# Shaping a minibinder for glutaredoxin-2

The target is mitochondrial glutaredoxin-2 from Neoptera: MGSLSSRRIPSPTQVMAATQFVKDAIAHDPIVIFSKSDCGYCQMAKECFDKLKATYKSIDLDKREDMDDIQDALEGITGARSVPRVFVNGVFIGGGSDVRKMSQNGKLEELLKK

The starting minibinder is: NLLRKYPRRERRAFRFYRRRLRRAIRRMRRQGGLGPITEEDVEGLEEFVLENMKSFEDMTDEEFLAYMEEALIAIRAMRAQ

Predicted structure:
């Protein structure tokens, strides 16, 4: 607190909680989309799964008080904090444009067939 | 190996922060206030640093030390659960 009082940086506890939240979420549901409201690429990714009749968990970061903490954790895990961040069976598969490409070339359907 | 999936530049940055972390650990050991710092503690701190390197860019050495002390306490608390 004292050494960081002029700039609010999340405590290590907050950072670890956000990281654990992401790890738990992607372990719990087969398809997890970290998303925001009014995000075109997020909607694009969701439509790709909808077309395949696949159930996904959408985690809408903009509805959460810990949004920035979770986006920071996603940056550490995936390399970027942008949305969407899409995970299938615990494995990061890309953002919106990546999922669209996989949908267009049939690889998304192949991935979901187990 | 945690580093195999990272670009060469990020691996270089991690080695820089790992060296900085090891200096901080030596200071923690000299101070003695956190008890014996085990190999498991060091590994936990290294993983934390790897996952959070961008957060440290503008920290002074004193800020970094304080942050790593807090991180070690948090790591130990999570392991005790």
């Amino acid at each position: 607190m004292g050494s960081l009082s002029s700039r609010r940086i999340p405590s290590p506890t907050q950072v670890m909680a956000a990281t654990q939240f992401v790890k738990d979420a992607i372990a719990h549901d087969p398809i997890v989309i970290f998303s925001k409201s009014d995000c075109g690429y997020c909607q694009m990714a969701k439509e790709c799964f909808d077309k395949l009749k696949a159930t996904y968990k959408s985690i809408d970061l903009d509805k959460r008080e810990d949004m920035d903490d979770i986006q920071d954790a996603l940056e550490g895990i995936t390399g970027a904090r942008s949305v969407p961040r899409v995970f299938v069976n615990g494995v990061f598969i890309g953002g919106g444009s990546d999922v669209r490409k996989m949908s267009q070339n049939g690889k998304l359907e192949e991935l979901l067939k187990k | 190996n945690l580093l195999r999936k990272y670009p060469r530049r990020e691996r270089r940055a991690f080695r820089f922060y790992r060296r900085r972390l090891r200096r901080a650990i030596r200071r923690m050991r000299r101070q003695g206030g956190l008890g014996p710092i085990t190999e498991e503690d060091v590994e936990g701190l290294e993983e934390f640093v790897l996952e959070n390197m961008k957060s440290f860019e503008d920290m002074t050495d004193e800020e970094f030390l304080a942050y790593m002390e807090e991180a070690l306490i948090a790591i130990r608390a999570m392991r005790a659960q």

Every structure here, and every gain, loss or tie in binding, is computed rather than measured.

## Y67M

Binder Y67 rests against target I9, S11 and P12 and hydrogen-bonds to the P10 backbone. Does binding survive Y67M intact?

Prediction: No, it weakens sharply. The candidate finds no reliable pose, perhaps because methionine offers neither a flat ring nor a hydroxyl.

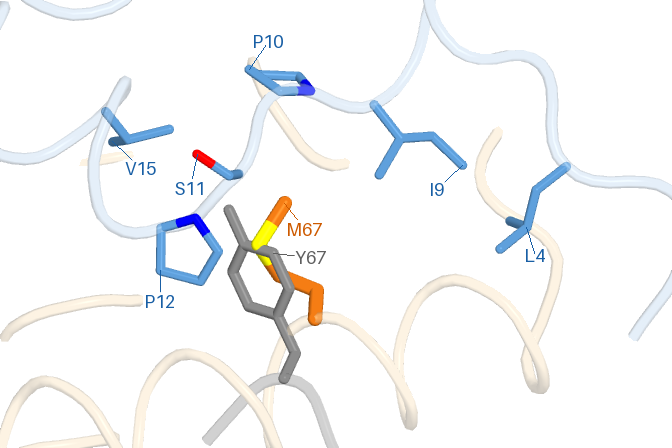
Y67M near target I9, P10 and P12, with the old side chain gray, the new one orange and target residues blue. Dashes in these pictures mark polar contacts in a single prediction; some don't hold up in repeat predictions, and the text doesn't count them.

## E51R, E70Y, A71P

Binder E51 forms a salt bridge with target K23, while E70 and A71 touch target P12. Do E51R, E70Y and A71P gain or lose affinity?

Prediction: They lose a great deal. No dependable pose emerges. Arginine may repel K23, and proline may disrupt the third helix.

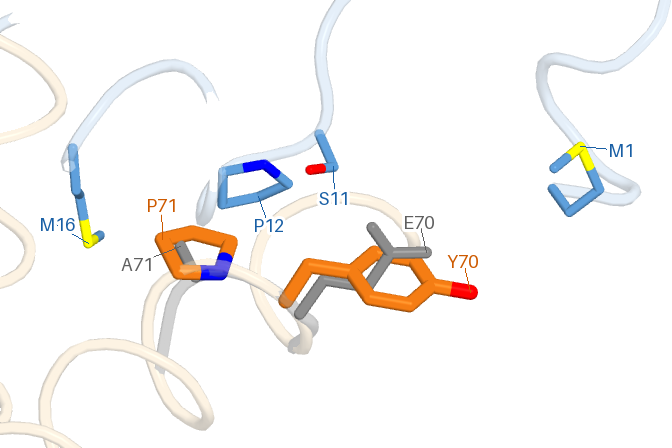
E70Y and A71P, overlaid on the earlier pose, near target P12 and M16.

## R19P, E51L, S55Y

Binder R19 and S55 have no steady target contact, and E51 pairs with target K23. Are R19P, E51L and S55Y worth making?

Prediction: Probably, as binding improves greatly. The pose shifts: L51 meets target G76 and I77, and Y55 lies against I9 and P10 and hydrogen-bonds to D72. Binder K54 also pairs with D72, while P19 makes no lasting contact. Added nonpolar burial plausibly helps, though no mutation is isolated. This becomes the working design.

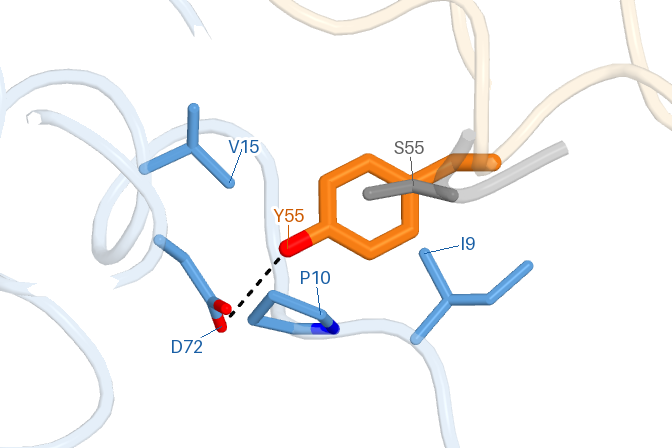
S55Y near target I9, P10 and D72.

## M78F

Binder M78 touches target M16 and Q20. Does binding hold up under M78F?

Prediction: Yes, and it improves. F78 keeps those neighbors and adds target A17, suggesting that a broad ring covers this helix face better. The working design takes on M78F.

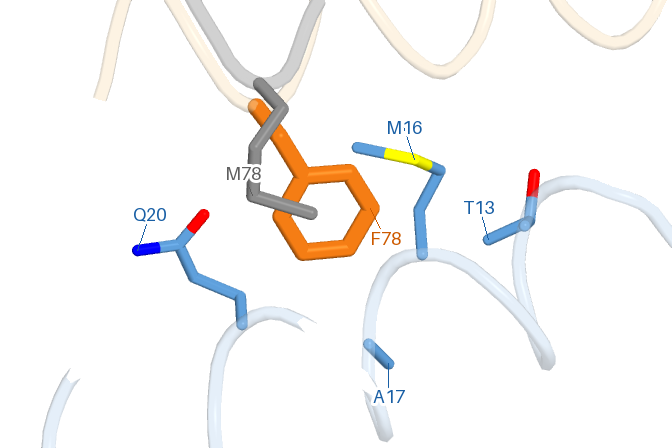
M78F near target M16, A17 and Q20.

## L51I, E63Q, A71L

Binder L51 touches target G76 and I77, E63 hydrogen-bonds to the target M1 backbone, and A71 meets P12. Where do L51I, E63Q and A71L take affinity?

Prediction: Down. I51 adds target T19 and A73, but Q63 loses the hydrogen bond, and binder F48 and A74 leave P12. The bulkier L71 may crowd that proline. The working design stands.

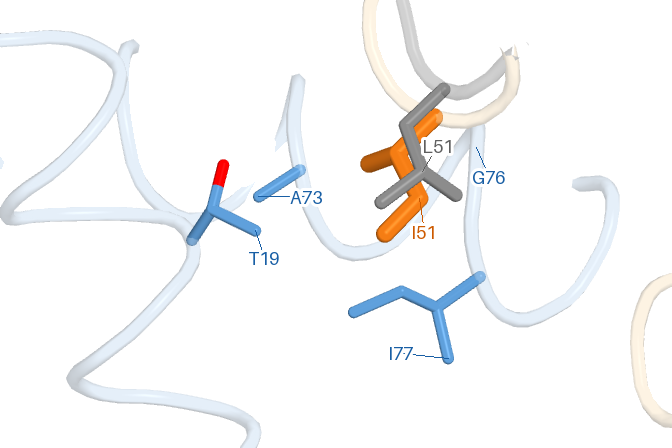
L51I near target T19, A73, G76 and I77.

## E39R

Binder E39 has no steady target contact. Is E39R worthwhile?

Prediction: Not for binding, which stays about level. R39 makes no contact either, likely explaining the tolerated charge reversal. The working design keeps E39.

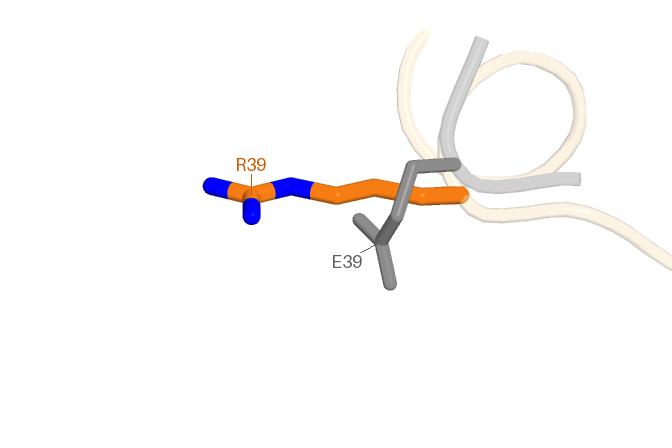
E39R, with no target residue close enough to draw.

## L2V, Y67H, F78L

Binder L2 lacks target contacts, Y67 holds target I9, P10 and P12, and F78 covers M16, A17 and Q20. Does binding withstand L2V, Y67H and F78L?

Prediction: No, it falls steeply. H67 retains only P12, and L78 only M16. Both smaller side chains probably leave target surface uncovered.

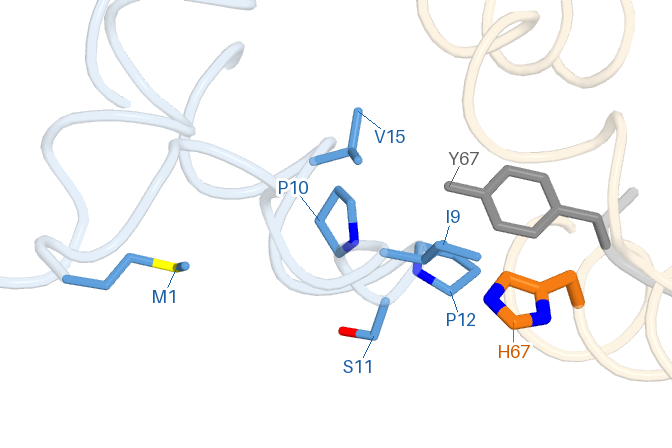
Y67H near target I9, P10 and P12.

## E47K, Y55E, E63D, F78L

Binder E47 pairs with target K23; Y55 engages I9, P10 and D72; E63 bonds to M1; and F78 spans M16, A17 and Q20. Is affinity gained or lost with E47K, Y55E, E63D and F78L?

Prediction: Lost, heavily. No trustworthy pose remains. Like charges may be responsible, with K47 facing target K23 and E55 facing target D72.

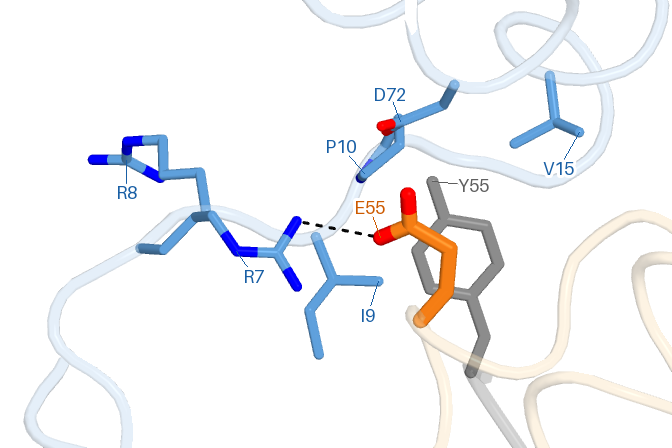
Y55E near target I9, P10 and D72.

## N1T, P7L, F48L

Binder N1 lacks target contacts, P7 touches target T78, and F48 covers P12, V15 and M16. Would N1T, P7L and F48L pay off?

Prediction: Probably not; binding falls. L7 lets go of T78 and L48 of P12, and either loss could contribute.

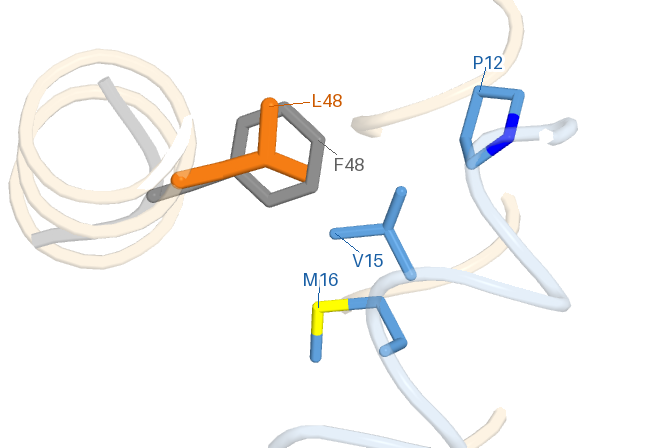
F48L near target P12, V15 and M16.

## I75M

Binder I75 sits against target M16. Does I75M leave binding intact?

Prediction: No, it weakens. M75 still touches M16, and binder A74 joins it, so the contacts do not explain the decline.

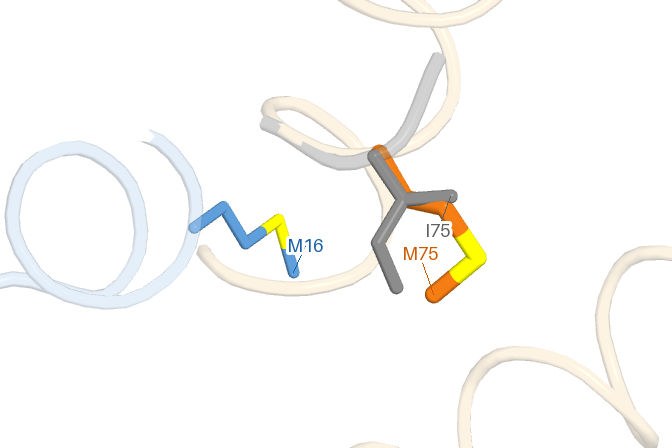
I75M beside target M16.

## N52H, K54Y, D58K, Y67H

Binder N52 grazes target V15, K54 bridges to D72 and E75 and bonds to the R7 backbone, D58 lacks contacts, and Y67 holds I9, P10 and P12. Does affinity rise or fall with N52H, K54Y, D58K and Y67H?

Prediction: It falls drastically. The pose becomes uncertain. Removing the lysine's charge and the tyrosine at 67 are both plausible causes.

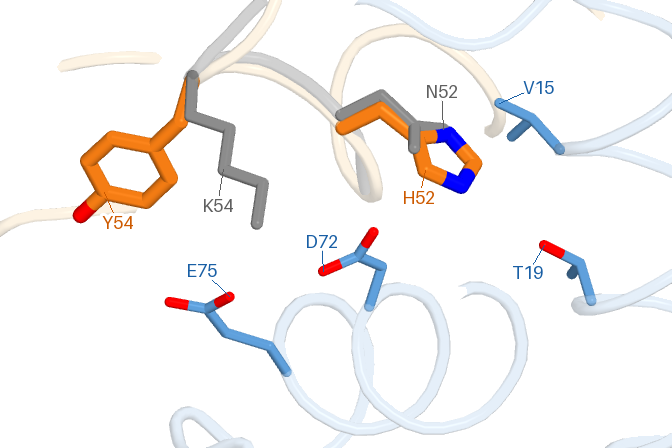
K54Y and N52H, overlaid on the earlier pose, near target V15, D72 and E75.

## L2Q, F48Q, E63M, Y67W

Binder L2 lacks contacts, F48 covers target P12, V15 and M16, E63 bonds to M1, and Y67 engages I9, P10 and P12. Are L2Q, F48Q, E63M and Y67W worth trying?

Prediction: Probably not, as binding declines. W67 preserves the P10 hydrogen bond and P12 contact, trading I9 for target L4 and V15. Q48 keeps only M16, so a polar residue on this nonpolar patch may be the cost.

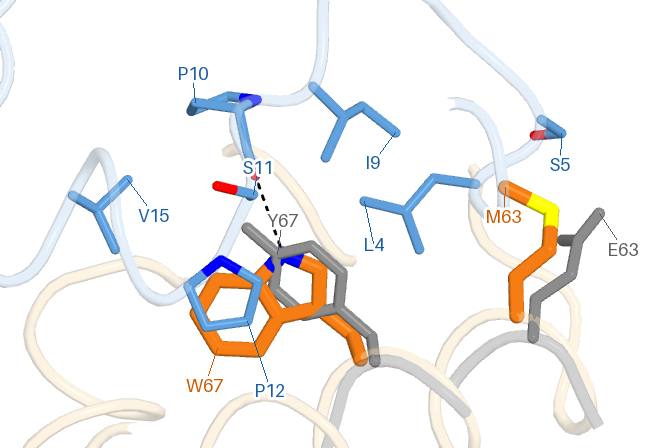
Y67W and E63M near target L4, I9, P10 and P12.

## L2A, K5R, A74G

Binder L2 and K5 have no steady target contact, while A74 touches target P12. Can binding come through L2A, K5R and A74G?

Prediction: No, it weakens greatly. G74 loses P12 and only brushes target M16. Glycine removes a methyl group and may loosen the helix, although it is not tested alone.

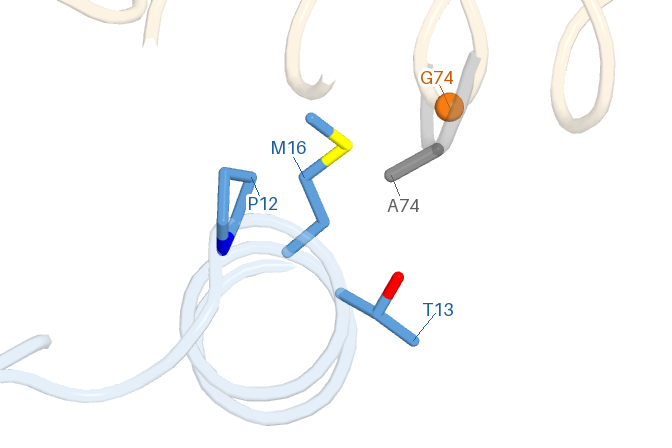
A74G near target P12, T13 and M16.

## A13Q

Binder A13 makes no lasting target contact. Does A13Q gain or lose affinity?

Prediction: Neither; affinity is roughly conserved. Q13 also stays clear of the target, and the working design is unchanged.

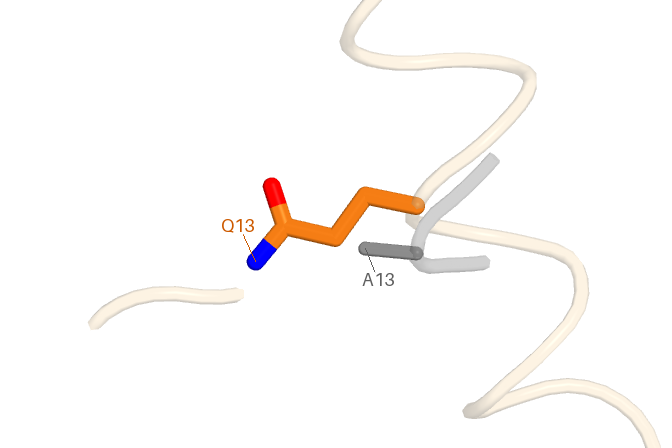
A13Q, with no target residue within drawing range.

## E47D, E63Q, E70D

Binder E47 pairs with target K23, E63 bonds to the M1 backbone, and E70 touches P12. Are E47D, E63Q and E70D a good trade?

Prediction: Probably not; binding drops. D70 keeps P12, but the K23 and M1 links vanish. Aspartate at 47 has the same charge yet seems too short to reach.

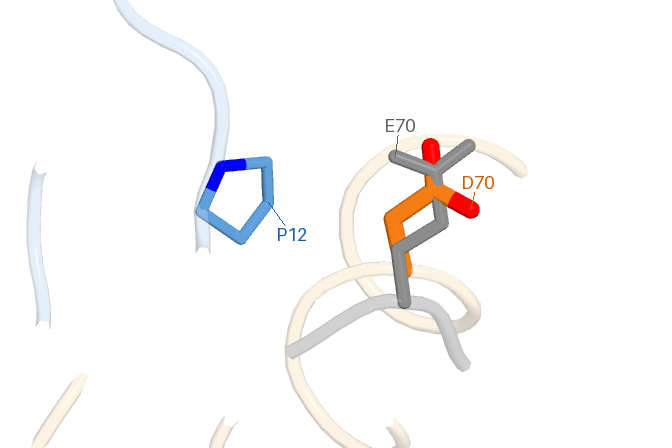
E70D beside target P12.

## Y67F

Binder Y67 touches target I9 and P12 and hydrogen-bonds to the P10 backbone. Does binding survive Y67F?

Prediction: Not intact; it weakens. F67 retains I9 and P12 but loses the hydrogen bond, and binder M59 leaves I9. Only the hydroxyl is removed, which suggests it helps seat this region.

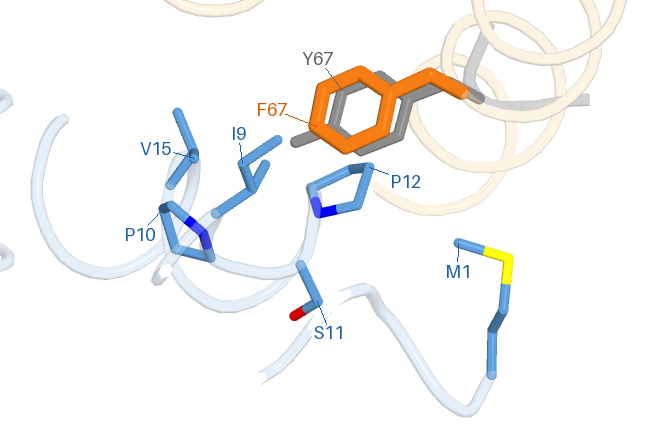
Y67F near target I9, P10 and P12.

## Y6L, N52V, I75M

Binder Y6 skims target G76 and I77, N52 skims V15, and I75 touches M16. Which way do Y6L, N52V and I75M move affinity?

Prediction: Far downward. V52 settles against V15, but L6 loses contact and the pose shifts, separating binder E47 from target K23 and binder L51 from I77. I75M, unfavorable alone, probably contributes.

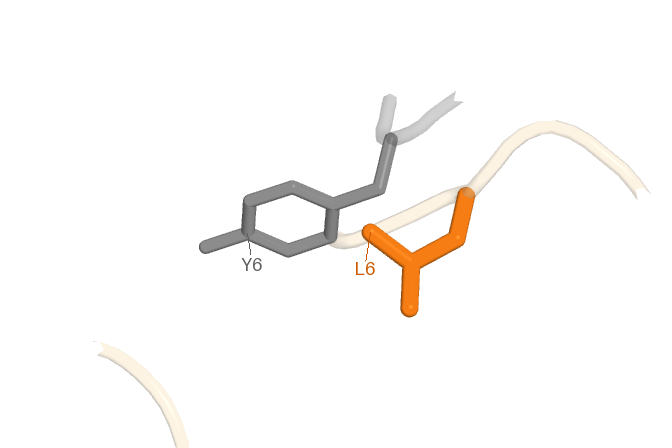
Y6L, with the old binder overlaid on the new pose and no target residue near enough to draw.

## E47D, N52F, Y55L, A71R

Binder E47 pairs with target K23, N52 grazes V15, Y55 engages I9, P10 and D72, and A71 touches P12. Do E47D, N52F, Y55L and A71R merit a try?

Prediction: Probably not; binding plunges. No convincing pose is found. Leucine cannot hydrogen-bond to D72, and the larger F52 and R71 may crowd the interface.

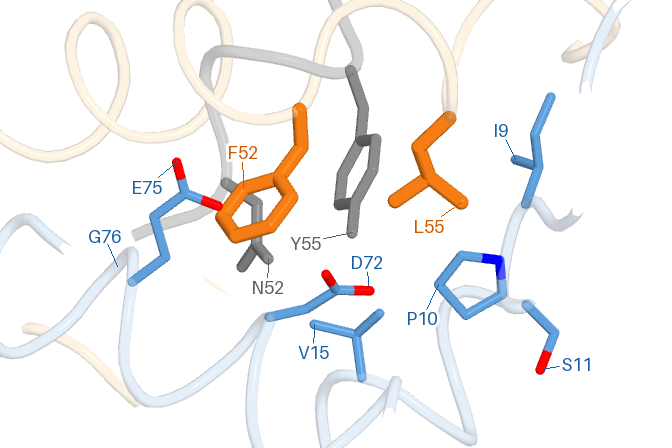
Y55L and N52F near target I9, V15 and D72.

## E10Y, A13Q, E39R, E57V

Binder E10, A13, E39 and E57 all lack steady target contacts. Does binding hold with E10Y, A13Q, E39R and E57V?

Prediction: Yes, and it improves. Y10 lies against target G76 and hydrogen-bonds to the E75 and G76 backbone, while binder R9 bonds to the target G79 backbone. The other mutated positions remain uninvolved. A13Q and E39R were neutral alone, making E10Y the likeliest contributor, though E57V cannot be excluded. The working design adopts all four.

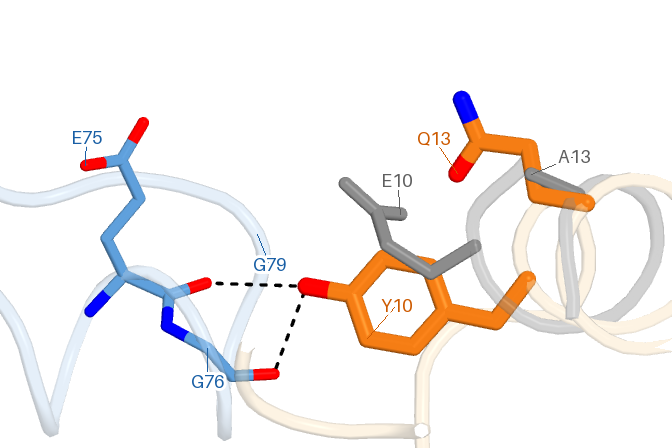
E10Y and A13Q with target E75, G76 and G79.

## What does this target want?

The best design carries E10Y, A13Q, R19P, E39R, E51L, S55Y, E57V and M78F. It has a confidently modelled interface and is predicted to bind far better than the start.

Its sequence is: NLLRKYPRRYRRQFRFYRPRLRRAIRRMRRQGGLGPITREDVEGLEEFVLLNMKYFVDMTDEEFLAYMEEALIAIRAFRAQ

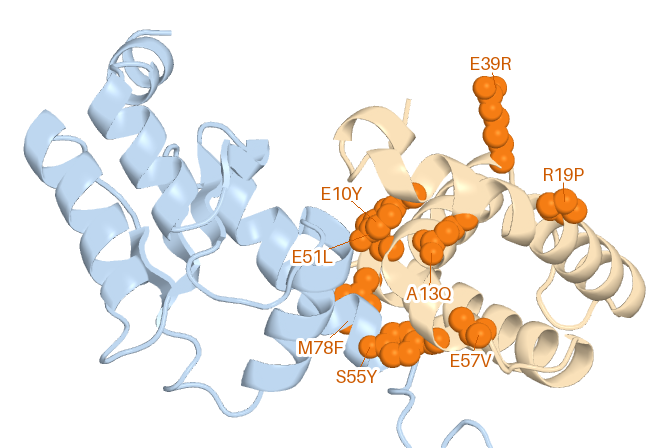
The final complex, with the target pale blue, the binder pale orange and side chains changed from the start as orange spheres.

The predictions favor aromatic cover over the target's nonpolar stretch from I9 to A17: binder F48, Y55, Y67 and F78, with the Y67 hydroxyl bonding to the target P10 backbone. Between these rings, they favor small alanines at 71 and 74 against target P12, and isoleucine at 75 against M16.

Around target G76, they favor binder L51 and Y10, whose hydroxyl can reach exposed backbone. Charges should be complementary and long enough, with binder E47 facing target K23 and binder K54 facing D72 and E75.

The predictions discourage shrinking those rings, shortening or reversing the salt-bridging side chains, and placing proline or glycine in the third helix, though much of this evidence comes from combined mutations.